Student: The target is a LysR family transcriptional regulator from an unclassified Sphingobium: MMQNSHANFSSEPKPRRSQIPANQTREIEALRTFRLLWLETFVAVAFNGSITAAGKALGLNQSNATRQIQALEKWLGQKLLVRTKPVELTPVGEDFVAIAHNLLDSLADARARRKALPTDPDYIPVCQRQFEYDDSEIDPSLPKEIRQRIAARMWSF

The starting minibinder is: SDEEYADEMIEIYYYLLMLKKSSPSWQRIIFRIMFARLRRLEKKAEGEEREEIEKLIDELKKLEAEKDEKEFSEKLDEVLKEIYEKLKN

Predicted starting complex, target first:
Amino acid sequence: MMQNSHANFSSEPKPRRSQIPANQTREIEALRTFRLLWLETFVAVAFNGSITAAGKALGLNQSNATRQIQALEKWLGQKLLVRTKPVELTPVGEDFVAIAHNLLDSLADARARRKALPTDPDYIPVCQRQFEYDDSEIDPSLPKEIRQRIAARMWSF
Amino acid sequence: SDEEYADEMIEIYYYLLMLKKSSPSWQRIIFRIMFARLRRLEKKAEGEEREEIEKLIDELKKLEAEKDEKEFSEKLDEVLKEIYEKLKN
Repeated sequence: MMQNSHANFSSEPKPRRSQIPANQTREIEALRTFRLLWLETFVAVAFNGSITAAGKALGLNQSNATRQIQALEKWLGQKLLVRTKPVELTPVGEDFVAIAHNLLDSLADARARRKALPTDPDYIPVCQRQFEYDDSEIDPSLPKEIRQRIAARMWSF
Repeated sequence: SDEEYADEMIEIYYYLLMLKKSSPSWQRIIFRIMFARLRRLEKKAEGEEREEIEKLIDELKKLEAEKDEKEFSEKLDEVLKEIYEKLKN
């Protein structure tokens, strides 16, 4: 009897940690199942307007690309696409593009920077650089409520 | 409707800021989102408000078509300024 089950390798949950706020523990643990291909497929659909074309761009057939989208929607608990011709995004899908943009660009930028040492005195963390407008935060002459809403969009989904 | 208009102008302002930092591939997606949101708003709007939305859509189409990076950046800043003025009130 040579084969043992691989059940414990891929899905064993970590013990609960007292230093992680209880309200975030479930969200952090959910990341274990998240697959980057789900996100890439979603972005490709948003770009192409078609699940079939997105699949072609990624080397996936239409059935497989559909499964990636469905897995992302199930993981998120929200629908992201409306199956029209061309495919449209739901309002949640439109907002989730912003998260995908920030995440994928941050990862790409981090990878690019591994070739250059962060000894530049002008070095700024990626998320901070993405939200600066003309080397400053949102224009302070805007009404306070409006500035707060724009800032909230930049920092949340 | 006035609250909905202001809410959408905040969203467009946010997407324009994102556009400034985005590669061409991301810009294509961002333009699609802005157009979809503005067209939905336009269908609900009437009179002068509808005309303002149609004008903004036309300005964004011209921005999207601009291939020169310097002209694109200048036009983008102009649209941001226009929306800034709408939000300032």

Tutor: All structures and binding effects here are predicted from modelled interfaces, not measured.

Student: Suppose the binder swaps arginine 40 to lysine, leucine 80 to valine and leucine 87 to phenylalanine. Arg40 salt-bridges target Glu94, Leu80 has no steady partner, and Leu87 touches target Ile146. Which way would binding move?

Tutor: Downward, most likely. No reliable complex emerges, so the responsible swap is unclear. The start remains our baseline.

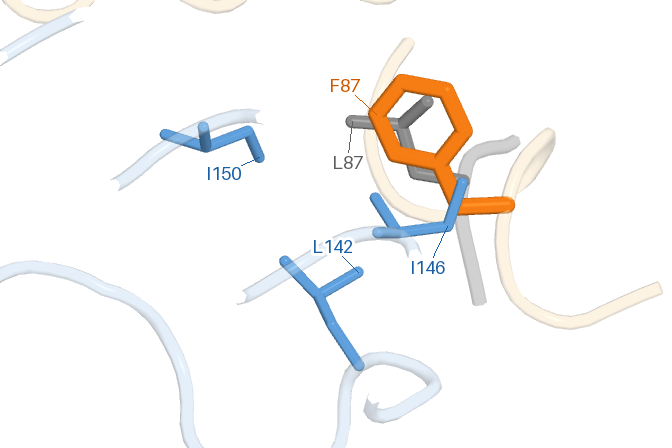
Leucine 87 to phenylalanine, old side chain gray and new orange, with target Leu142, Ile146 and Ile150 in blue. Throughout, dashed lines are the polar contacts of just the one model drawn; a bond that most other predictions lack is treated as absent in the text.

Student: Is swapping lysines 20 and 21 to glutamate deleterious? Neither steadily contacts the target.

Tutor: Yes, it is predicted to be, and the binder's placement becomes uncertain. Lost contacts don't explain it, though reversing two charges might.

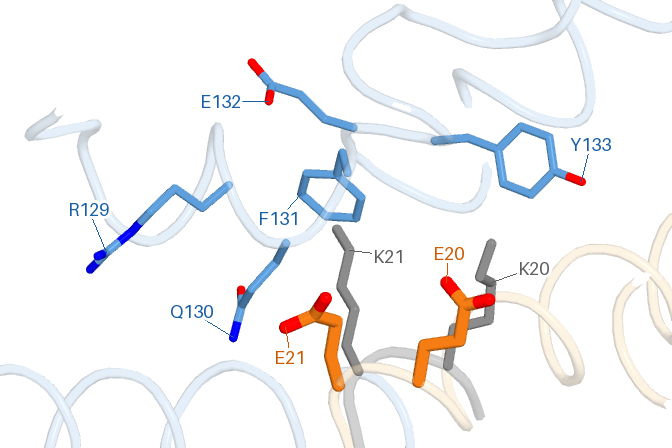
Lysines 20 and 21 to glutamate, overlaid on the baseline pose near target Glu132 and Tyr133.

Student: Are lysine 20 to leucine and arginine 32 to methionine likely to strengthen binding? Only Arg32 has a partner, hydrogen-bonding to target Ala46's backbone.

Tutor: No, they probably weaken it, and the docking is unreliable. Methionine cannot donate that hydrogen bond, which may contribute.

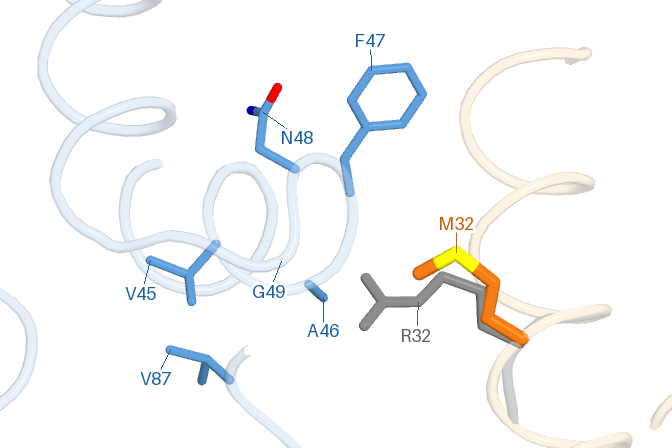
Arginine 32 to methionine, overlaid on the baseline pose near target Ala46 and Phe47.

Student: Should I expect serine 23 to aspartate, at a loop position without steady target contact, to leave binding intact or change it?

Tutor: Expect a change for the better, making this the baseline. Asp23 sits near target Asp105, a like charge, so its own contacts don't explain the gain. The interface may settle differently: binder Trp26, Arg32 and Ala36 gain contacts with target Ala98, Asn48 and Glu88 respectively, while some first-helix contacts disappear.

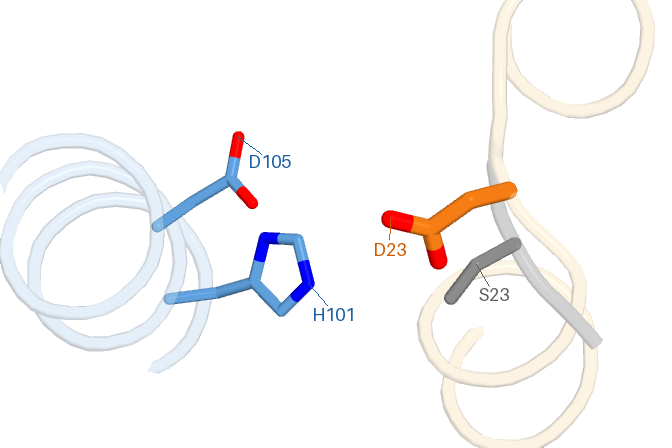
Serine 23 to aspartate, with target His101 and Asp105.

Student: Predict the consequence of leucine 17 to methionine with lysine 21 to threonine. Leu17 rests against target Met154, and Lys21 grazes target Glu132.

Tutor: Probably much weaker engagement, with no dependable arrangement. Disturbed packing against Met154 is possible, but neither swap is isolated.

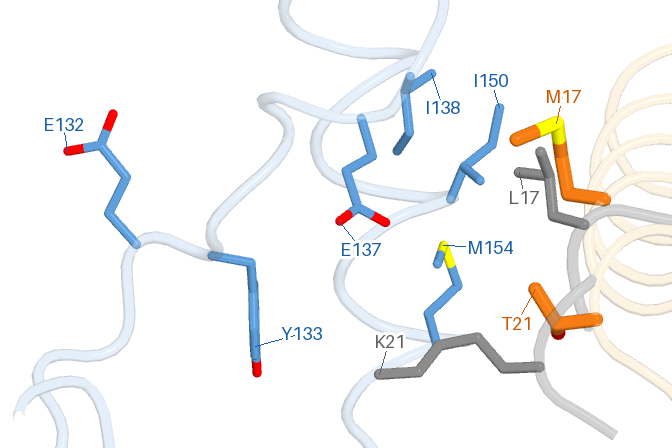
Leucine 17 to methionine and lysine 21 to threonine, with target Glu132 and Met154.

Student: This round swaps glutamate 11 to glutamine, arginine 32 to leucine and leucine 87 to tryptophan. On the target, the originals respectively salt-bridge Arg153, hydrogen-bond to the Phe47 and Asn48 backbone, and touch Ile146. Improvement or regression?

Tutor: A large predicted regression, leaving the pose unresolved. Losing the charge pair or backbone bonds could matter, as could tryptophan's bulk.

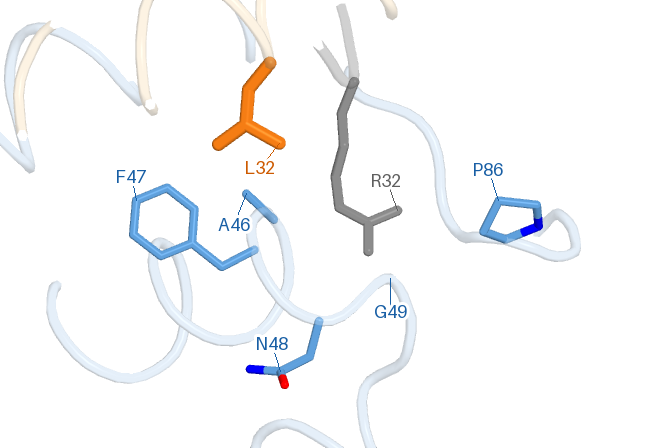
Arginine 32 to leucine, with target Phe47 and Asn48.

Student: If the baseline acquires methionine 18 to glutamine and serine 25 to phenylalanine, where does binding go? Met18 now lacks a steady partner, and Ser25 touches target Phe47.

Tutor: Upward, most likely, and both carry forward. Gln18 hydrogen-bonds to target Ser156 and the Phe157 backbone, while Phe25, on the second helix, covers target Val43 and Phe47. Either the polar bonds or the added hydrophobic burial could help.

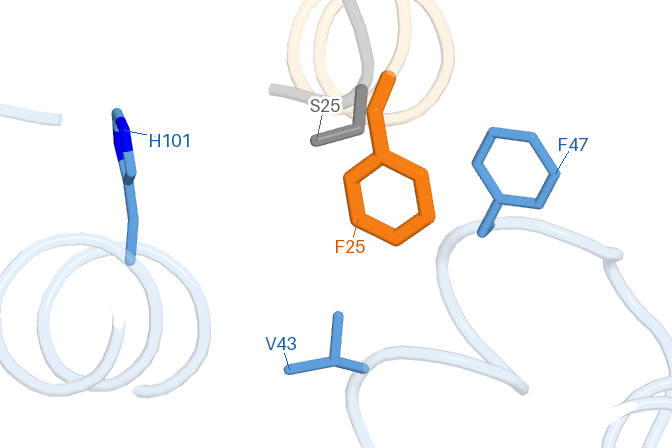
Serine 25 to phenylalanine, with target Val43, Phe47 and His101.

Student: Is lysine 20 to tyrosine deleterious? Lys20 still has no steady target contact.

Tutor: Yes, severely so in the prediction, which finds no trustworthy pose. Every variant replacing this lysine fares worse, yet its contacts offer no explanation.

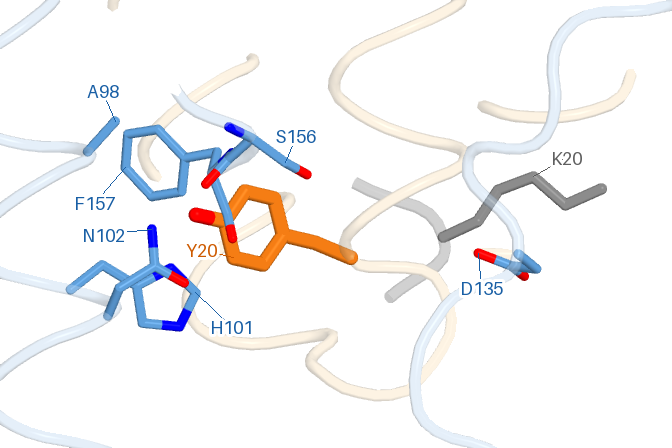
Lysine 20 to tyrosine, overlaid on the baseline pose near target His101, Ser156 and Phe157.

Student: Are isoleucine 10 to phenylalanine and arginine 28 to phenylalanine likely to strengthen binding? Ile10 nestles against target Ile146, Arg149 and Ile150, while Arg28 hydrogen-bonds to target Phe47's backbone.

Tutor: No, they probably weaken it greatly, and no clear complex results. One ring may crowd the patch at position 10, and the other cannot supply arginine's hydrogen bond.

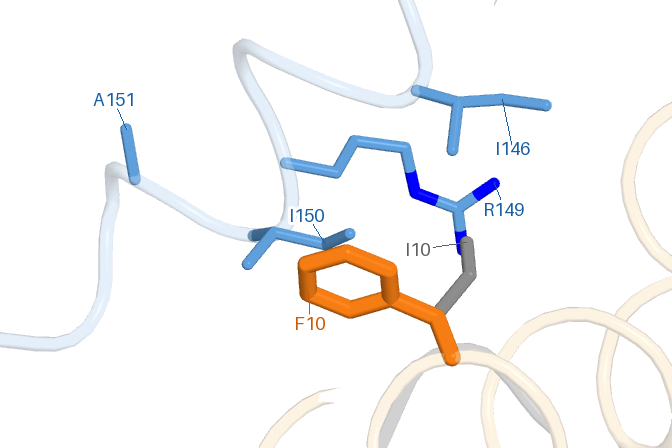
Isoleucine 10 to phenylalanine, overlaid on the baseline pose near target Ile146, Arg149 and Ile150.

Student: Would lysine 21 to glutamate with isoleucine 33 to lysine leave binding intact? Lys21 now hydrogen-bonds to target Ser156, and Ile33 lies against target Leu89 and Glu94.

Tutor: Expect a change much for the worse, with uncertain docking. Burying a charge beside Leu89 could be costly, as could the charge reversal at position 21.

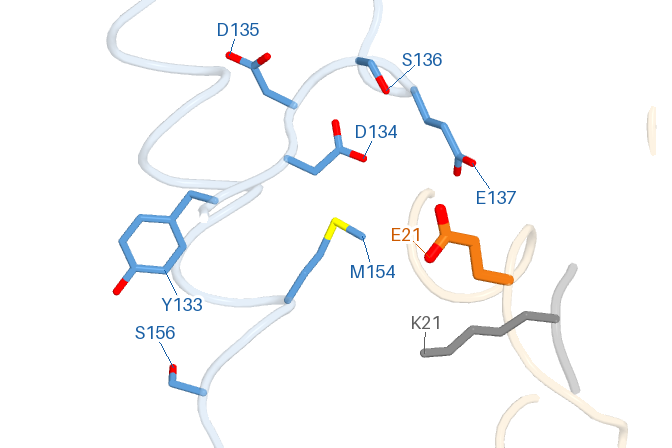
Lysine 21 to glutamate, with target Asp135, Glu137 and Ser156.

Student: Predict the effect of tyrosine 13 to phenylalanine, lysine 21 to arginine and arginine 40 to asparagine. On the target, the originals respectively touch Leu142 and Ile150, hydrogen-bond to Ser156, and salt-bridge Glu88.

Tutor: Probably far weaker engagement, without a credible pose. Short, neutral asparagine cannot keep the salt bridge, though any of the swaps might contribute.

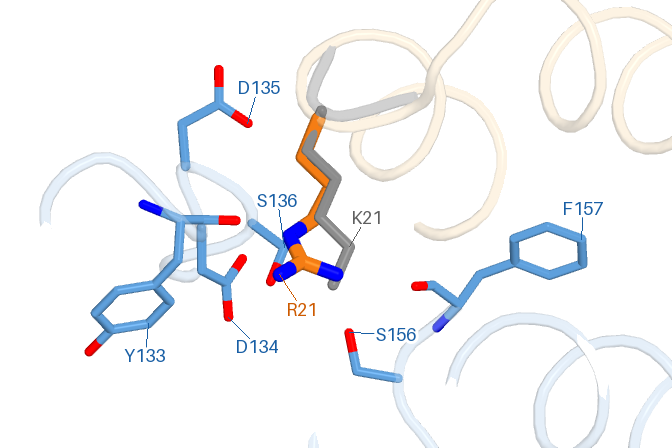
Lysine 21 to arginine, overlaid on the baseline pose near target Tyr133 and Ser156.

Student: Take isoleucine 10 to methionine, glutamine 18 to phenylalanine and lysine 88 to threonine. Ile10 meets target Ile146, Arg149 and Ile150, Gln18 bonds to target Ser156 and Phe157, and Lys88 brushes target Leu142 and Pro143. Improvement or regression?

Tutor: A large computed regression, with placement unsettled. Giving up isoleucine's branched shape or glutamine's hydrogen bonds might be responsible.

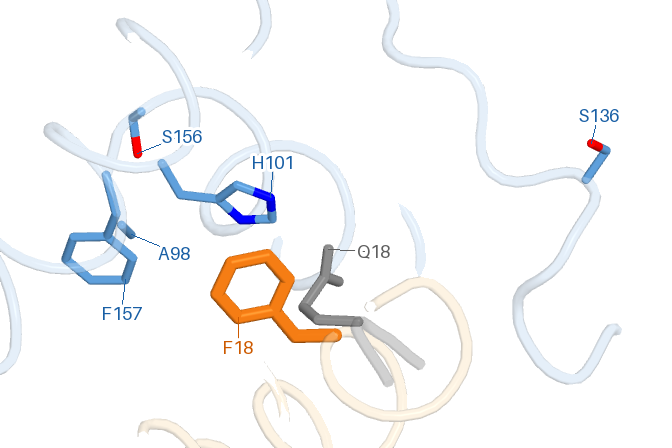
Glutamine 18 to phenylalanine, with target Ser156 and Phe157.

Student: Imagine lysine 21 to arginine, tryptophan 26 to methionine and tyrosine 84 to alanine. Lys21 bonds to target Ser156, and Trp26 touches target Val43, His101, Leu104 and Phe157. Tyr84 contacts target Asp139, Ser141 and Leu142. Which way would binding move?

Tutor: Upward, most likely, giving a new baseline. Arg21 hydrogen-bonds to target Glu132's backbone, and Met26 fits against target Val97, Ala98 and His101. Ala84 keeps its packing but loses the Ser141 hydrogen bond. Flexible methionine may suit that helical surface, but no swap earns sole credit. Arg21 also appears in a losing round, so its companions seem to matter.

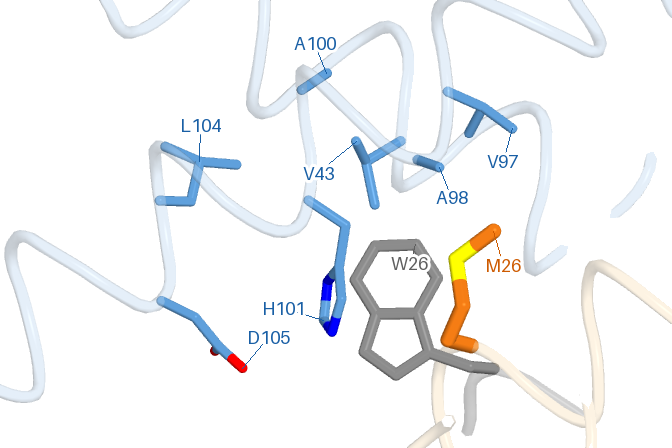
Tryptophan 26 to methionine, with target Val97, Ala98 and His101.

Student: Is isoleucine 10 to arginine with arginine 28 to tyrosine deleterious? Ile10 touches target Ile146 and Arg149, and Arg28 still bonds to target Phe47's backbone.

Tutor: Yes, the predicted harm is large, and no convincing pose remains. Arg10 might repel target Arg149, and tyrosine may miss the backbone bond.

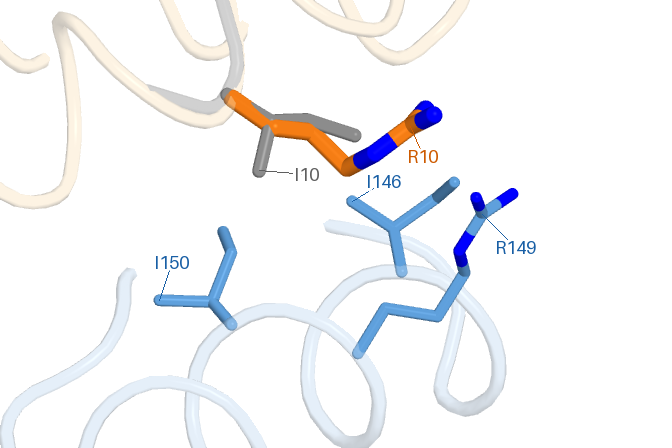
Isoleucine 10 to arginine, with target Ile146, Arg149 and Ile150.

Student: Are leucine 17 to glutamate and phenylalanine 25 to serine likely to strengthen binding? Leu17 leans on target Glu137 and Met154, and Phe25 on target Val43, Phe47 and His101.

Tutor: No, they probably weaken it. Glu17 only skims those partners, and Ser25 retains just Phe47. Reduced hydrophobic packing is a plausible cause, perhaps with repulsion from Glu137.

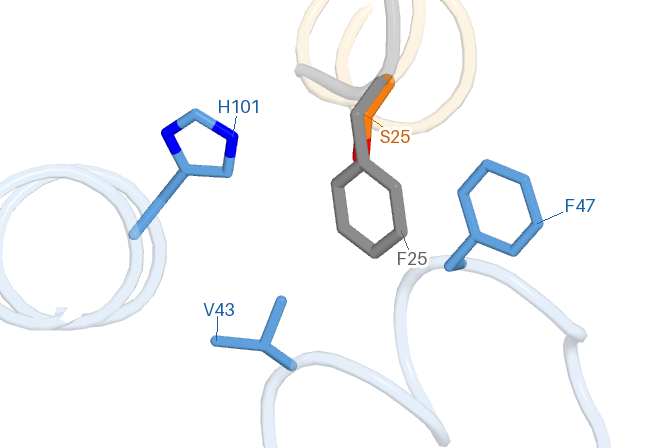
Phenylalanine 25 to serine, with target Val43, Phe47 and His101.

Student: Should tyrosine 15 to arginine with lysine 81 to glutamine leave binding intact or change it? Tyr15 hydrogen-bonds to target Arg153, while Lys81 has no steady partner.

Tutor: Expect a change for the better, and both are kept. Arg15 salt-bridges target Glu94 and Asp95, which may outweigh its nearness to positive Arg153. Gln81 makes no steady contact, though an indirect contribution remains possible.

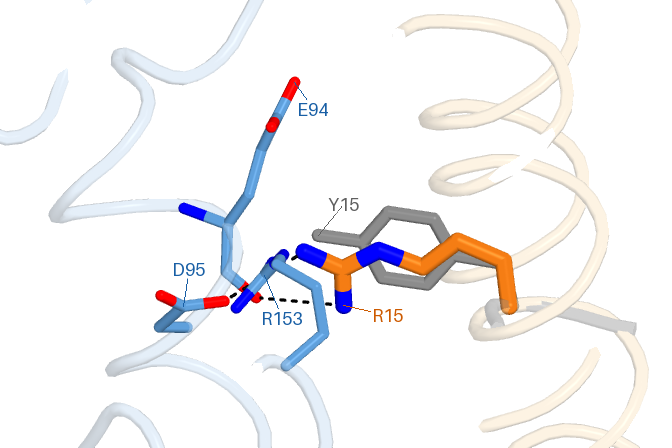
Tyrosine 15 to arginine, with target Glu94, Asp95 and Arg153.

Student: Which design is best overall?

Tutor: This baseline, predicted to bind far better than the start. It carries Arg15, Gln18, Arg21, Asp23, Phe25, Met26, Gln81 and Ala84: SDEEYADEMIEIYYRLLQLKRSDPFMQRIIFRIMFARLRRLEKKAEGEEREEIEKLIDELKKLEAEKDEKEFSEKLDEVLQEIAEKLKN

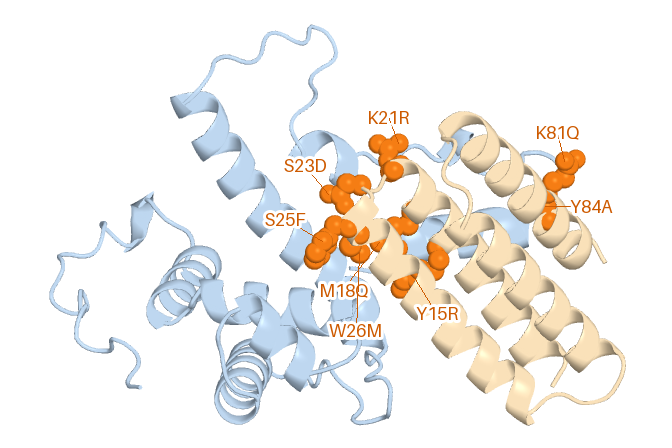
The final complex, target pale blue and binder pale orange, with side chains that differ from the start as orange spheres.

Student: What does this target want from a binder?

Tutor: The predictions favor two hydrophobic patches. Binder Ile10, Tyr13, Tyr14 and Leu87 cover target Leu142, Ile146, Ile150 and Met154, with alanine sufficing at binder position 84. Binder Phe25, Met26, Ile29 and Ile33 cover target Val43, Phe47, Leu89, Val97 and His101.

Around these, they favor complementary polar groups. Binder arginines 15, 37 and 40 meet the target's acidic Glu88, Glu94 and Asp95, while binder Asp7 and Glu11 pair with target Arg149 and Arg153. Binder arginines 21, 28 and 32 donate hydrogen bonds to the target's backbone.

They disfavor replacing binder Lys20, for unclear reasons. Judging only from combined swaps, they also discourage replacing Ile10, putting charges at packing positions 17 and 33, enlarging Leu87, and giving up arginine at 28, 32 or 40.